The antibody Fv covered a mostly helical surface of a helix-turn-helix type 11 domain-containing protein from Eubacteriales Family XIII. Incertae Sedis. This surface mixed hydrophobic and charged side chains and included an adjoining loop. All structures and binding effects described here were computed, not measured.

Target sequence: MIEELIKKFNLSSREIVLVNMLDNATKEHPVTREDIMRTFSVCDRTGRGMIEDLREKGVRVNGTSKDKGYWLIRTQKELDCFLRDYLSKSNTMRRRAENMKYQGEDRQVNLFELL

Starting Fv: VH: EVQLQQSGPELVQPGASVKISCKTSGYSYYTAYIHWVKQSHGKSLEWIGGIYTNGGSTSYKQSFKDKATLTVDKSSSTAYMELNSLTSEDSAVYYCATQLFAYWGQGTLVTVSA VL: DILLTQSPAILSVSPGERVSFSCRASQSVSDVIHWFQQRINGSPRLLIEYSNELASGIPSRFSGSGSGTDFTLTINSVESEDIADYYCQQLYLYPYTFGSGTKLEIK

The two are predicted to dock like this:
């Protein structure tokens, strides 16, 4: 029930409205980024931030980069699917960051100066 | 600007049906969700339900589930509400409104007369 | 369903006076209360969002306050154009509900 979710995660007033919108949404008819922008009078970055703030609190919000918007995860199977995709992207970002740090390091040794 | 233009007044007999239109304009990606609200003469506002304009998912107040049917024509940016089996208790002004009720249509008067 | 009770049903004041409208919810609705003005033969007009945030284009003489169950709309200096009915609405839980309304009259 949405009220339990509101209380469990101590949602702000705008988060309460957003979660009600998400609860009425489906994969086929999601809450789009544009819906969030218009509803809350925010730019795209701020709207996406609202979704990430919900996820940070633990609210199970579906919607990957392949989807046109967001809705609530309602089953364990949906959660497992979402987390697999979400963590895969996180692992890719971590791997790329390590490559930039490790493989981009310039370690030149001038052998002529040693000899 | 966002504008909601509703169809004109309806005078109908008991037992008939009526279909009210709500055309949205003024923004290339209008409201995603249109609410419908009833206001009986001299009384408060009552939420009937709402519909996503982008594919027709609906939500209804339980008392209106068998009375009202919400539909949408995305190509014309028009939402519709059909009221069936009309009685004198259905005589009211009916409004459409955007998500969070920031913009309202002008209202459609439905009068059910014997 | 969350019941919103507005009191009094009618407020009668003189121009320039300060007036307050009360809205009480049957359970906590956090800050998720909006306020509307409806002039005779007009559509509802959004005044206040989220208890205390002034909607776009609304004069600064309007303000809102409250949290939980008790909410107030205030006009700090009433003008003749403010003759209308005023409604609160909760958007905390479906079904969204409206208050009973308060009619503002100007003497």
């Amino acid at each position: 029930m949405i009220e339990e979710l509101i209380k469990k995660f101590n949602l702000s007033s705008r988060e309460i409205v957003l979660v009600n919108m998400l609860d009425n949404a489906t994969k086929e008819h999601p809450v789009t980024r544009e819906d969030i922008m218009r509803t809350f009078s925010v730019c795209d970055r701020t709207g996406r931030g609202m979704i990430e703030d919900l996820r940070e609190k633990g609210v199970r919000v579906n919607g990957t980069s392949k989807d046109k918007g967001y809705w609530l995860i309602r089953t364990q199977k949906e959660l497992d699917c979402f987390l697999r995709d979400y963590l895969s992207k996180s692992n890719t970002m971590r791997r790329r960051a390590e490559n930039m740090k490790y493989q981009g390091e310039d370690r030149q040794v001038n052998l002529f100066e040693l000899l | 600007e966002v504008q909601l233009q509703q169809s004109g007044p309806e005078l109908v007999q008991p037992g008939a049906s009526v279909k009210i239109s709500c055309k949205t304009s003024g923004y290339s990606y209008y409201t995603a969700y249109i609410h419908w609200v009833k206001q009986s003469h001299g009384k408060s506002l009552e939420w009937i339900g709402g519909i996503y304009t982008n594919g027709g998912s609906t939500s209804y107040k339980q008392s209106f589930k068998d009375k009202a049917t919400l539909t949408v024509d995305k190509s014309s940016s028009t939402a519709y509400m059909e009221l069936n089996s009309l009685t004198s208790e259905d005589s009211a002004v009916y409004y459409c409104a955007t998500q969070l009720f920031a913009y309202w249509g002008q209202g459609t008067l439905v009068t059910v007369s014997a | 369903d969350i019941l919103l009770t507005q009191s009094p049903a009618i407020l009668s004041v003189s121009p320039g006076e300060r007036v307050s409208f009360s809205c009480r919810a049957s359970q906590s609705v956090s800050d998720v209360i909006h306020w509307f003005q409806q002039r005779i033969n007009g559509s509802p007009r959004l005044l206040i969002e989220y208890s205390n945030e002034l909607a776009s284009g609304i004069p600064s003489r309007f303000s809102g306050s409250g949290s939980g169950t008790d909410f107030t709309l205030t006009i700090n200096s009433v003008e003749s154009e403010d003759i209308a009915d005023y409604y609160c609405q909760q958007l905390y839980l479906y079904p969204y509900t409206f208050g009973s309304g308060t009619k503002l009259e100007i003497k």

Antibody residues are marked HC (heavy chain) or LC (light chain) and numbered sequentially along each chain. Each trial was made on, and compared with, the parent sequence, meaning the best design up to that point.

## Trial 1: LC Leu93 and Tyr94

With LC Leu93 to His and LC Tyr94 to Leu, the predicted grip on the target loosened sharply. In CDR-L3, Leu93 had packed against target Ile2 and Glu3, while Tyr94 lay against Asn20 and hydrogen-bonded to Asn24. The variant could not be placed reliably. Histidine is more polar than leucine, and leucine lacks tyrosine's hydroxyl, so either replacement may have hurt.

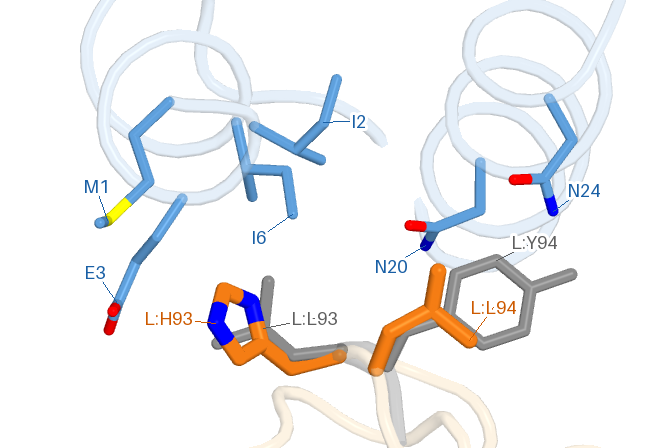
LC Leu93 to His and Tyr94 to Leu are overlaid on the parent pose near target Ile2, Glu3, Asn20 and Asn24, with old side chains gray, new ones orange and target residues blue. Each close-up shows one of several predicted models, with close polar atoms joined by dashes; the text goes by what most predictions agree on, which may be fewer bonds.

## Trial 2: HC Asn54

When HC Asn54 to Gly was introduced, looser binding was predicted. This CDR-H2 residue had only grazed target His29, so its contacts did not explain the loss, and the variant's pose was uncertain. Glycine may have made the loop too flexible.

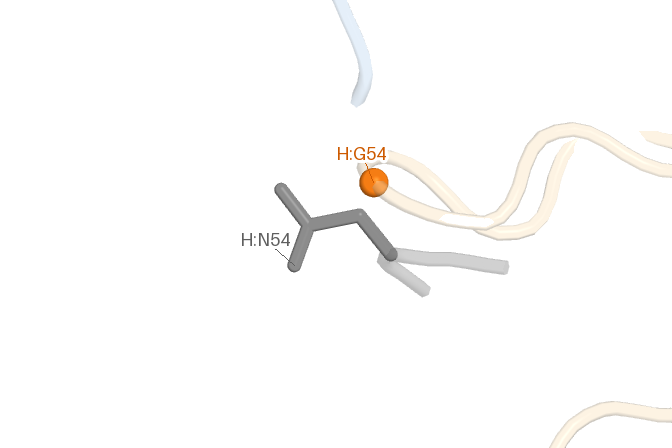
HC Asn54 to Gly is overlaid on the parent pose, with no target residue close enough to draw.

## Trial 3: HC Tyr30 and LC Glu53

HC Tyr30 to His with LC Glu53 to Arg greatly weakened predicted binding. Tyr30, in CDR-H1, had scarcely reached target Arg38, but Glu53, in CDR-L2, had formed a salt bridge with target Arg14. No dependable pose emerged. Setting two positive charges face to face was the likelier cause, though it was not tested alone.

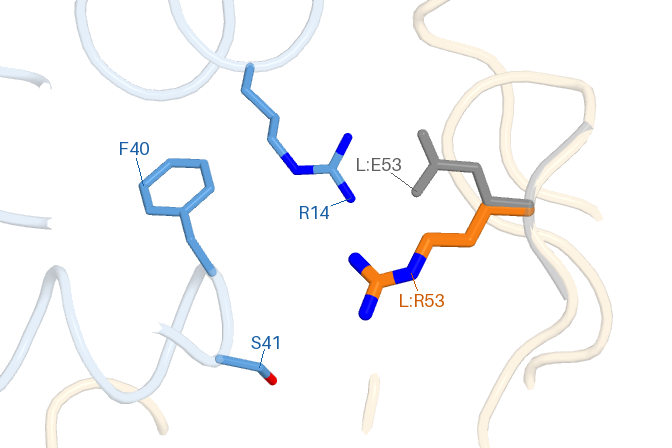
LC Glu53 to Arg is overlaid on the parent pose near target Arg14, Phe40 and Ser41.

## Trial 4: HC Asn54 and Leu100

The model said that HC Asn54 to Phe with HC Leu100 to Phe severely weakened the interface. Leu100, in CDR-H3, had rested against target Val17 and Thr39, while Asn54 lay at the rim near His29. The new contacts could not be established. A rigid ring may have crowded the space that leucine filled, or losing the asparagine may have hurt again.

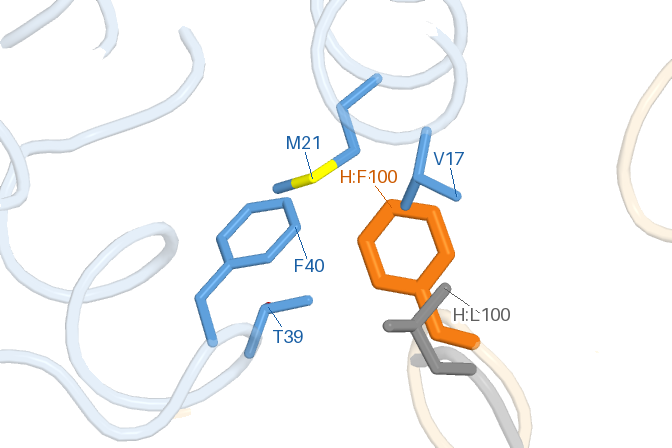
HC Leu100 to Phe is shown with target Val17, Met21, Thr39 and Phe40.

## Trial 5: HC Ser57 and LC Tyr96

Relative to the parent sequence, HC Ser57 to Glu with LC Tyr96 to Trp gave a poorer predicted binder. Ser57, in CDR-H2, had packed against target His29, and Tyr96, in CDR-L3, had brushed target Asn20. Both replacements added bulk and one added charge, but without a trustworthy pose the cause remained open.

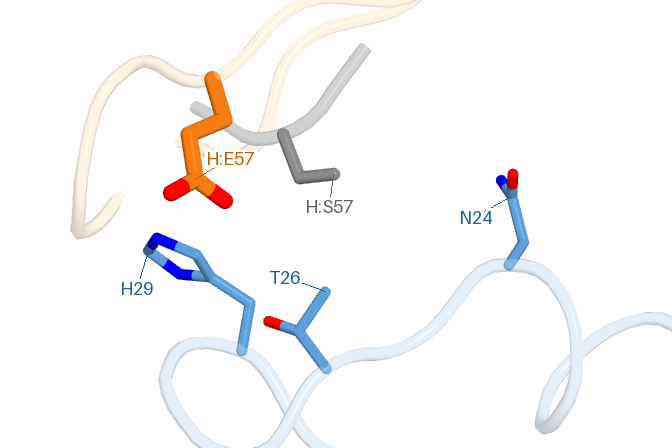
HC Ser57 to Glu is shown with target Asn24, Thr26 and His29.

## Trial 6: HC Tyr30 and LC Glu53

The modelled grip of the variant carrying HC Tyr30 to Arg and LC Glu53 to Lys loosened greatly, and its placement was unclear. Each replacement put a positive charge near a target arginine, Arg38 for HC position 30 and Arg14 for LC position 53. As in trial 3, the salt bridge was no longer possible, and repulsion was a plausible added cost.

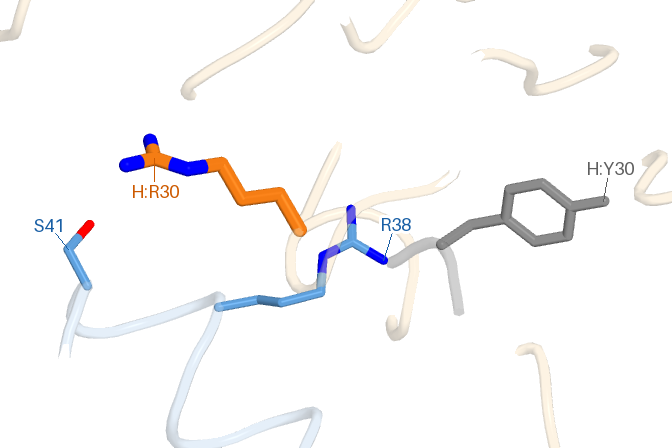
HC Tyr30 to Arg is overlaid on the parent pose near target Arg38 and Ser41.

## Trial 7: HC Ser59

Introducing HC Ser59 to Ile gave tighter predicted binding. Both side chains only skimmed target Asn24, and the contact changes lay elsewhere. HC Tyr52 gave up its hydrogen bond to the backbone of target Met21, formed one to the backbone of Pro30, and packed against His29 and Pro30. HC Gly55 lost its backbone hydrogen bond to target His29, and LC Tyr94 its packing against target Asn24.

The larger, branched isoleucine may therefore have helped indirectly, by reseating CDR-H2 against the target loop. This variant became the parent sequence.

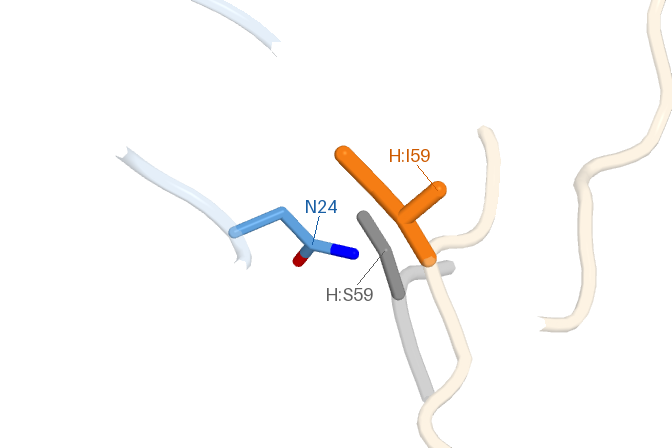
HC Ser59 to Ile is shown with target Asn24.

## Trial 8: HC Tyr29 and LC Tyr92

HC Tyr29 to Phe with LC Tyr92 to Glu weakened computed binding. Neither aromatic residue at HC position 29 kept a steady contact. Tyr92, in CDR-L3, had packed against target Glu3, Ile6 and Ile16, with a backbone hydrogen bond to Asn20. The Fv now adopted a different pose, in which Glu92 made a backbone-to-backbone hydrogen bond with target Ser13. An acid was probably ill suited to a site formed by isoleucines and another acid.

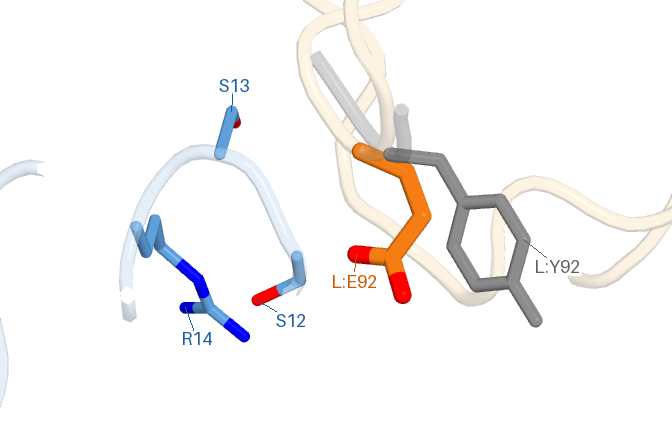
LC Tyr92 to Glu is shown near target Ser12, Ser13 and Arg14, with the parent overlaid on the new pose.

## Trial 9: LC Tyr50 and Tyr92

According to the model, LC Tyr50 to Gly with LC Tyr92 to Phe badly weakened the interface, leaving no reliable pose. Tyr50, in CDR-L2, had covered target Ser13 and Arg14. Glycine removed that whole side chain, whereas phenylalanine kept a ring for target Ile6 and Ile16. The former was the more drastic change, but the pairing could not clear the latter.

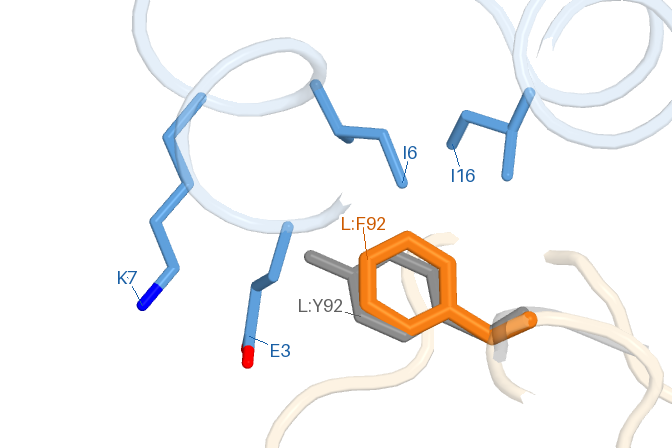
LC Tyr92 to Phe is overlaid on the parent pose near target Glu3, Ile6, Lys7 and Ile16.

## Trial 10: HC Tyr33 and LC Tyr92

Compared with the parent sequence, HC Tyr33 to Trp with LC Tyr92 to Ile made a much poorer predicted binder. Tyr33, in CDR-H1, had lightly touched target Met21 and Asn24. The variant's position was unresolved. Tryptophan may have been too large there, or isoleucine too short to span target Glu3, Ile6 and Ile16 as Tyr92 had.

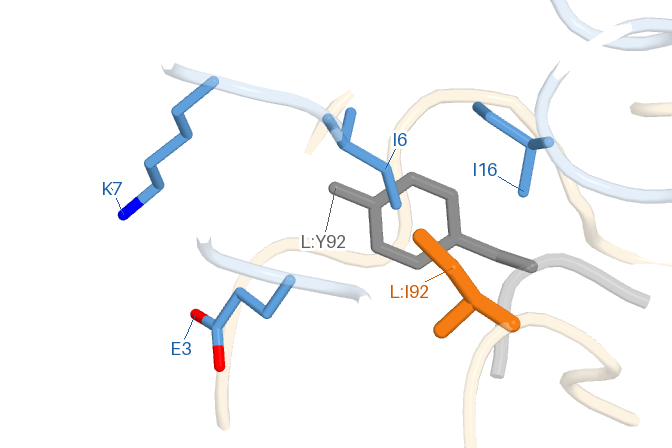
LC Tyr92 to Ile is shown with target Glu3, Ile6, Lys7 and Ile16.

## Trial 11: HC Tyr29 and LC Tyr50

With HC Tyr29 to His and LC Tyr50 to Glu, the predicted grip slackened markedly. Tyr29 had no stable contact to lose, whereas Tyr50 had lain across target Ser13 and Arg14. Glutamate might have paired with that arginine, but no credible pose appeared. As in trial 9, the result hinted that the ring's broad face mattered.

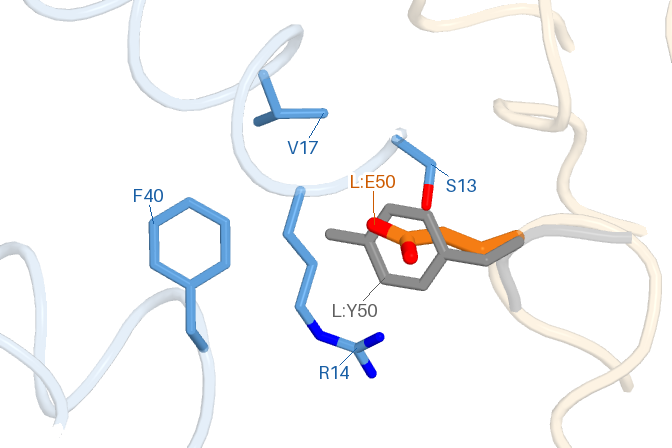
LC Tyr50 to Glu is overlaid on the parent pose near target Ser13, Arg14, Val17 and Phe40.

## Trial 12: LC Val32

When LC Val32 to Ile was introduced, much looser binding was predicted. In CDR-L1, isoleucine kept valine's packing against target Ser13 and Ile16 and also reached Val17. LC Asp31 gained a hydrogen bond to target Ser13, while LC Tyr92 lost its packing against target Glu3. The contacts did not readily explain so large a loss, although the extra carbon may have strained a snug fit.

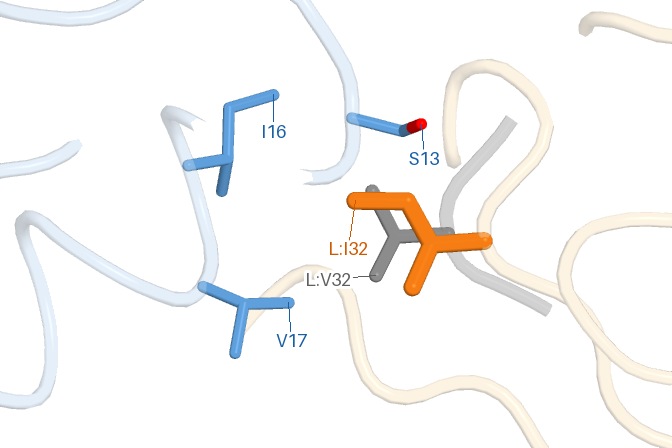
LC Val32 to Ile is shown with target Ser13, Ile16 and Val17.

## Trial 13: HC Ser57 and Leu100

HC Ser57 to Ile with HC Leu100 to Ile left predicted binding about the same. Ser57 had only grazed target Asn24 in this parent, and Ile57 packed against His29. Ile100, branching closer to the backbone than leucine, largely drew away from target Val17 and Thr39. HC Gln99 gained packing against target Met21, while HC Ala32 and Tyr52 lost theirs against target Asp35. Gains and losses may have cancelled, and the parent sequence was retained.

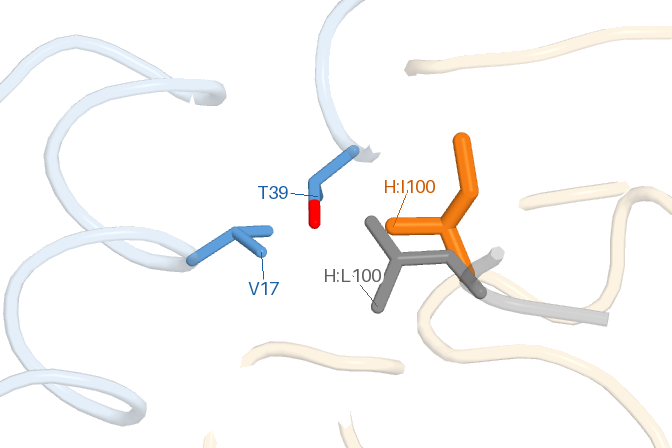
HC Leu100 to Ile is shown with target Val17 and Thr39.

## Trial 14: HC Tyr30 and LC Tyr92

The model indicated that HC Tyr30 to Leu with LC Tyr92 to Arg greatly weakened the interface. Tyr30 had been at the fringe, near target Glu34. Arg92 offered a possible partner for target Glu3, but took the aromatic ring away from Ile6 and Ile16. No convincing pose resulted, consistent with a site that needed packing more than charge.

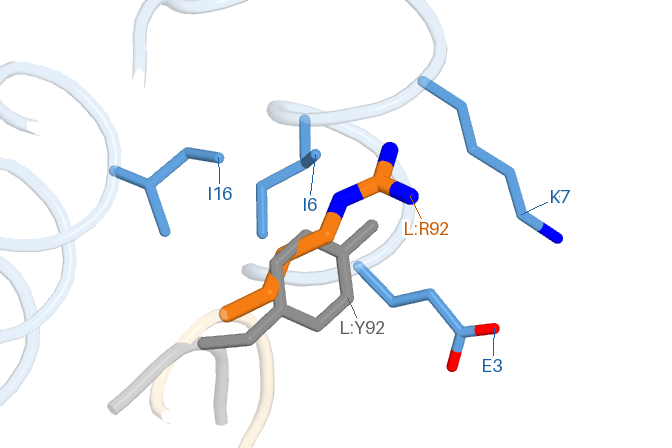
LC Tyr92 to Arg is shown with target Glu3, Ile6, Lys7 and Ile16.

## Trial 15: HC Tyr52 and Gly55

Against the parent sequence, HC Tyr52 to Leu with HC Gly55 to Ser made a far better predicted binder. Tyr52 had packed against target His29, Pro30 and Asp35, hydrogen-bonding to Asp35 and the Pro30 backbone. Leu52 merely brushed Pro30 and Asp35. Ser55, however, packed against His29 and restored the backbone hydrogen bond lost in trial 7. HC Ser28 also gained a hydrogen bond to target Arg38.

The smaller leucine may have let CDR-H2 settle with serine against the target loop, although neither replacement was tested alone. Both were carried forward.

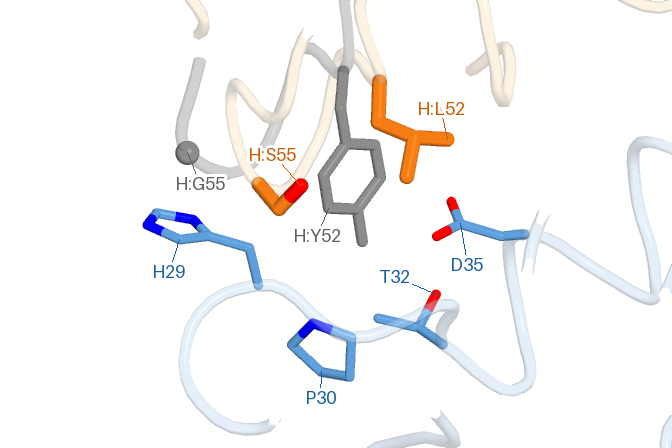
HC Tyr52 to Leu and Gly55 to Ser are shown with target His29, Pro30, Thr32 and Asp35.

## Trial 16: HC Ser55

The computed grip of the HC Ser55 to Val variant loosened sharply. Valine still packed against target His29, but the backbone hydrogen bond disappeared. So did the HC Ser28 hydrogen bond to target Arg38 and the packing of HC Ala32 and Tyr33 against target Asp35 and Met21, respectively. A branched side chain may have disfavored a loop shape open to both glycine and serine.

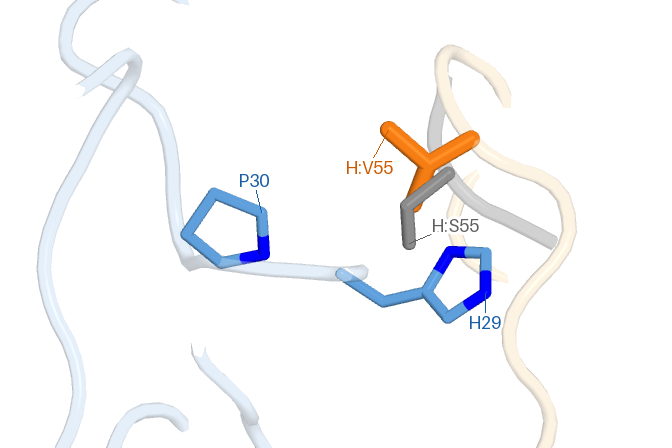
HC Ser55 to Val is shown with target His29 and Pro30.

## Trial 17: HC Ser57 and Gln99

Introducing HC Ser57 to Gly with HC Gln99 to Gly tightened predicted binding. Ser57 had packed against target His29, and Gln99, in CDR-H3, against target Thr39. The glycines kept only faint contacts, Gly57 with His29 and Gly99 with Arg38 and Thr39, while HC Tyr27 newly packed against target Arg38. Removing bulk may have let the heavy chain sit more comfortably. The pair entered the parent sequence together.

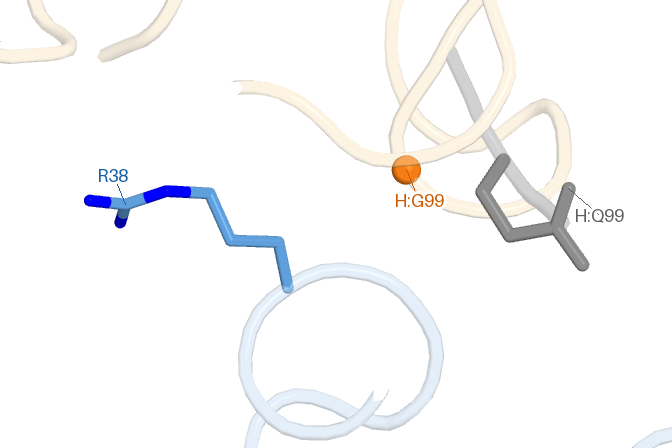
HC Gln99 to Gly is shown near target Arg38, with the parent overlaid on the new pose.

## Trial 18: HC Gly99

HC Gly99 to Pro left modelled binding essentially unchanged. Proline packed against target Thr39, but neighboring HC Leu100 lost its packing against target Val17, an apparently even trade. Since rigid proline was tolerated, glycine's flexibility was probably not essential. Gly99 was kept.

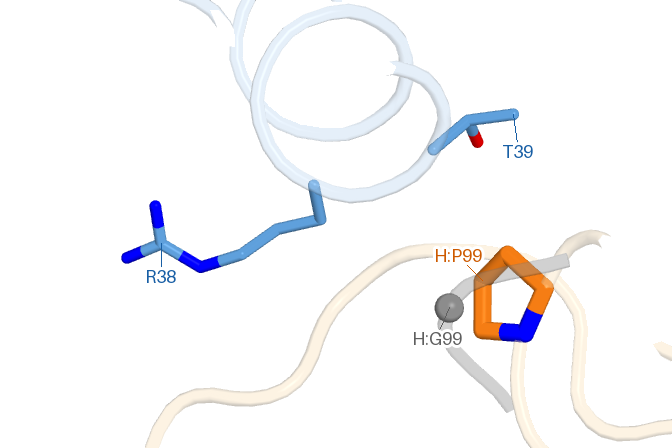
HC Gly99 to Pro is shown with target Arg38 and Thr39.

## The resulting design

The best design came from trial 17 and was predicted to bind far better than the starting Fv, with a confidently modelled interface. It carried HC Tyr52 to Leu, Gly55 to Ser, Ser57 to Gly, Ser59 to Ile and Gln99 to Gly, and an unchanged light chain.

Final Fv: VH: EVQLQQSGPELVQPGASVKISCKTSGYSYYTAYIHWVKQSHGKSLEWIGGILTNSGGTIYKQSFKDKATLTVDKSSSTAYMELNSLTSEDSAVYYCATGLFAYWGQGTLVTVSA VL: DILLTQSPAILSVSPGERVSFSCRASQSVSDVIHWFQQRINGSPRLLIEYSNELASGIPSRFSGSGSGTDFTLTINSVESEDIADYYCQQLYLYPYTFGSGTKLEIK

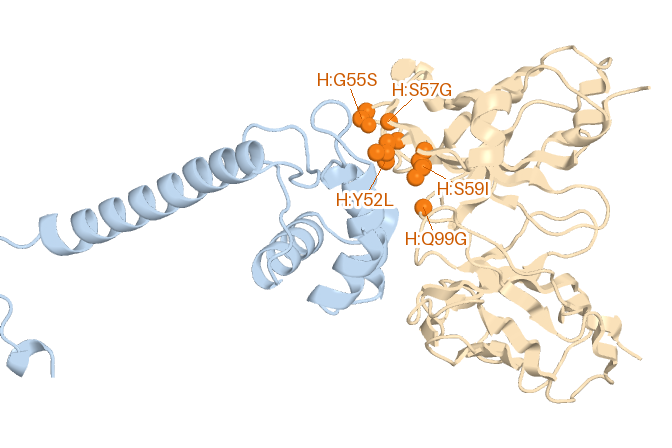
The final complex is shown with the target pale blue, the Fv pale orange and the replaced side chains as orange spheres.

## What the predictions favored

On the light chain, the predictions favored tyrosine at LC 92 against target Glu3, Ile6 and Ile16, tyrosine at LC 50 over target Ser13 and Arg14, and an acid at LC 53 to pair with Arg14. LC Leu93 and Tyr94 added packing against target Glu3 and Asn20. Evidence for these preferences came from paired replacements, whereas the preference for valine over isoleucine at LC 32 was seen in isolation.

On the heavy chain, they favored a compact CDR-H2 with Leu52 and Gly57. A small, unbranched Ser55 met target His29, and Ile59 packed against target Asn24. Polar HC Asn54, once peripheral, hydrogen-bonded to target Thr32 and Asp35 in the final model. HC Tyr27 covered target Arg38, HC Ala32 met Asp35 and Thr39, and HC Tyr33 packed against Met21 and hydrogen-bonded to Asn24. In CDR-H3, glycine or proline suited position 99, beside an aliphatic residue at 100 facing target Val17 and Thr39.

The predictions argued against positive charge opposite target Arg14, removing the light chain's contacting tyrosines, enlarging LC 32, and placing glycine at HC 54 or valine at HC 55. On this surface, fit appeared to matter more than simply adding contacts.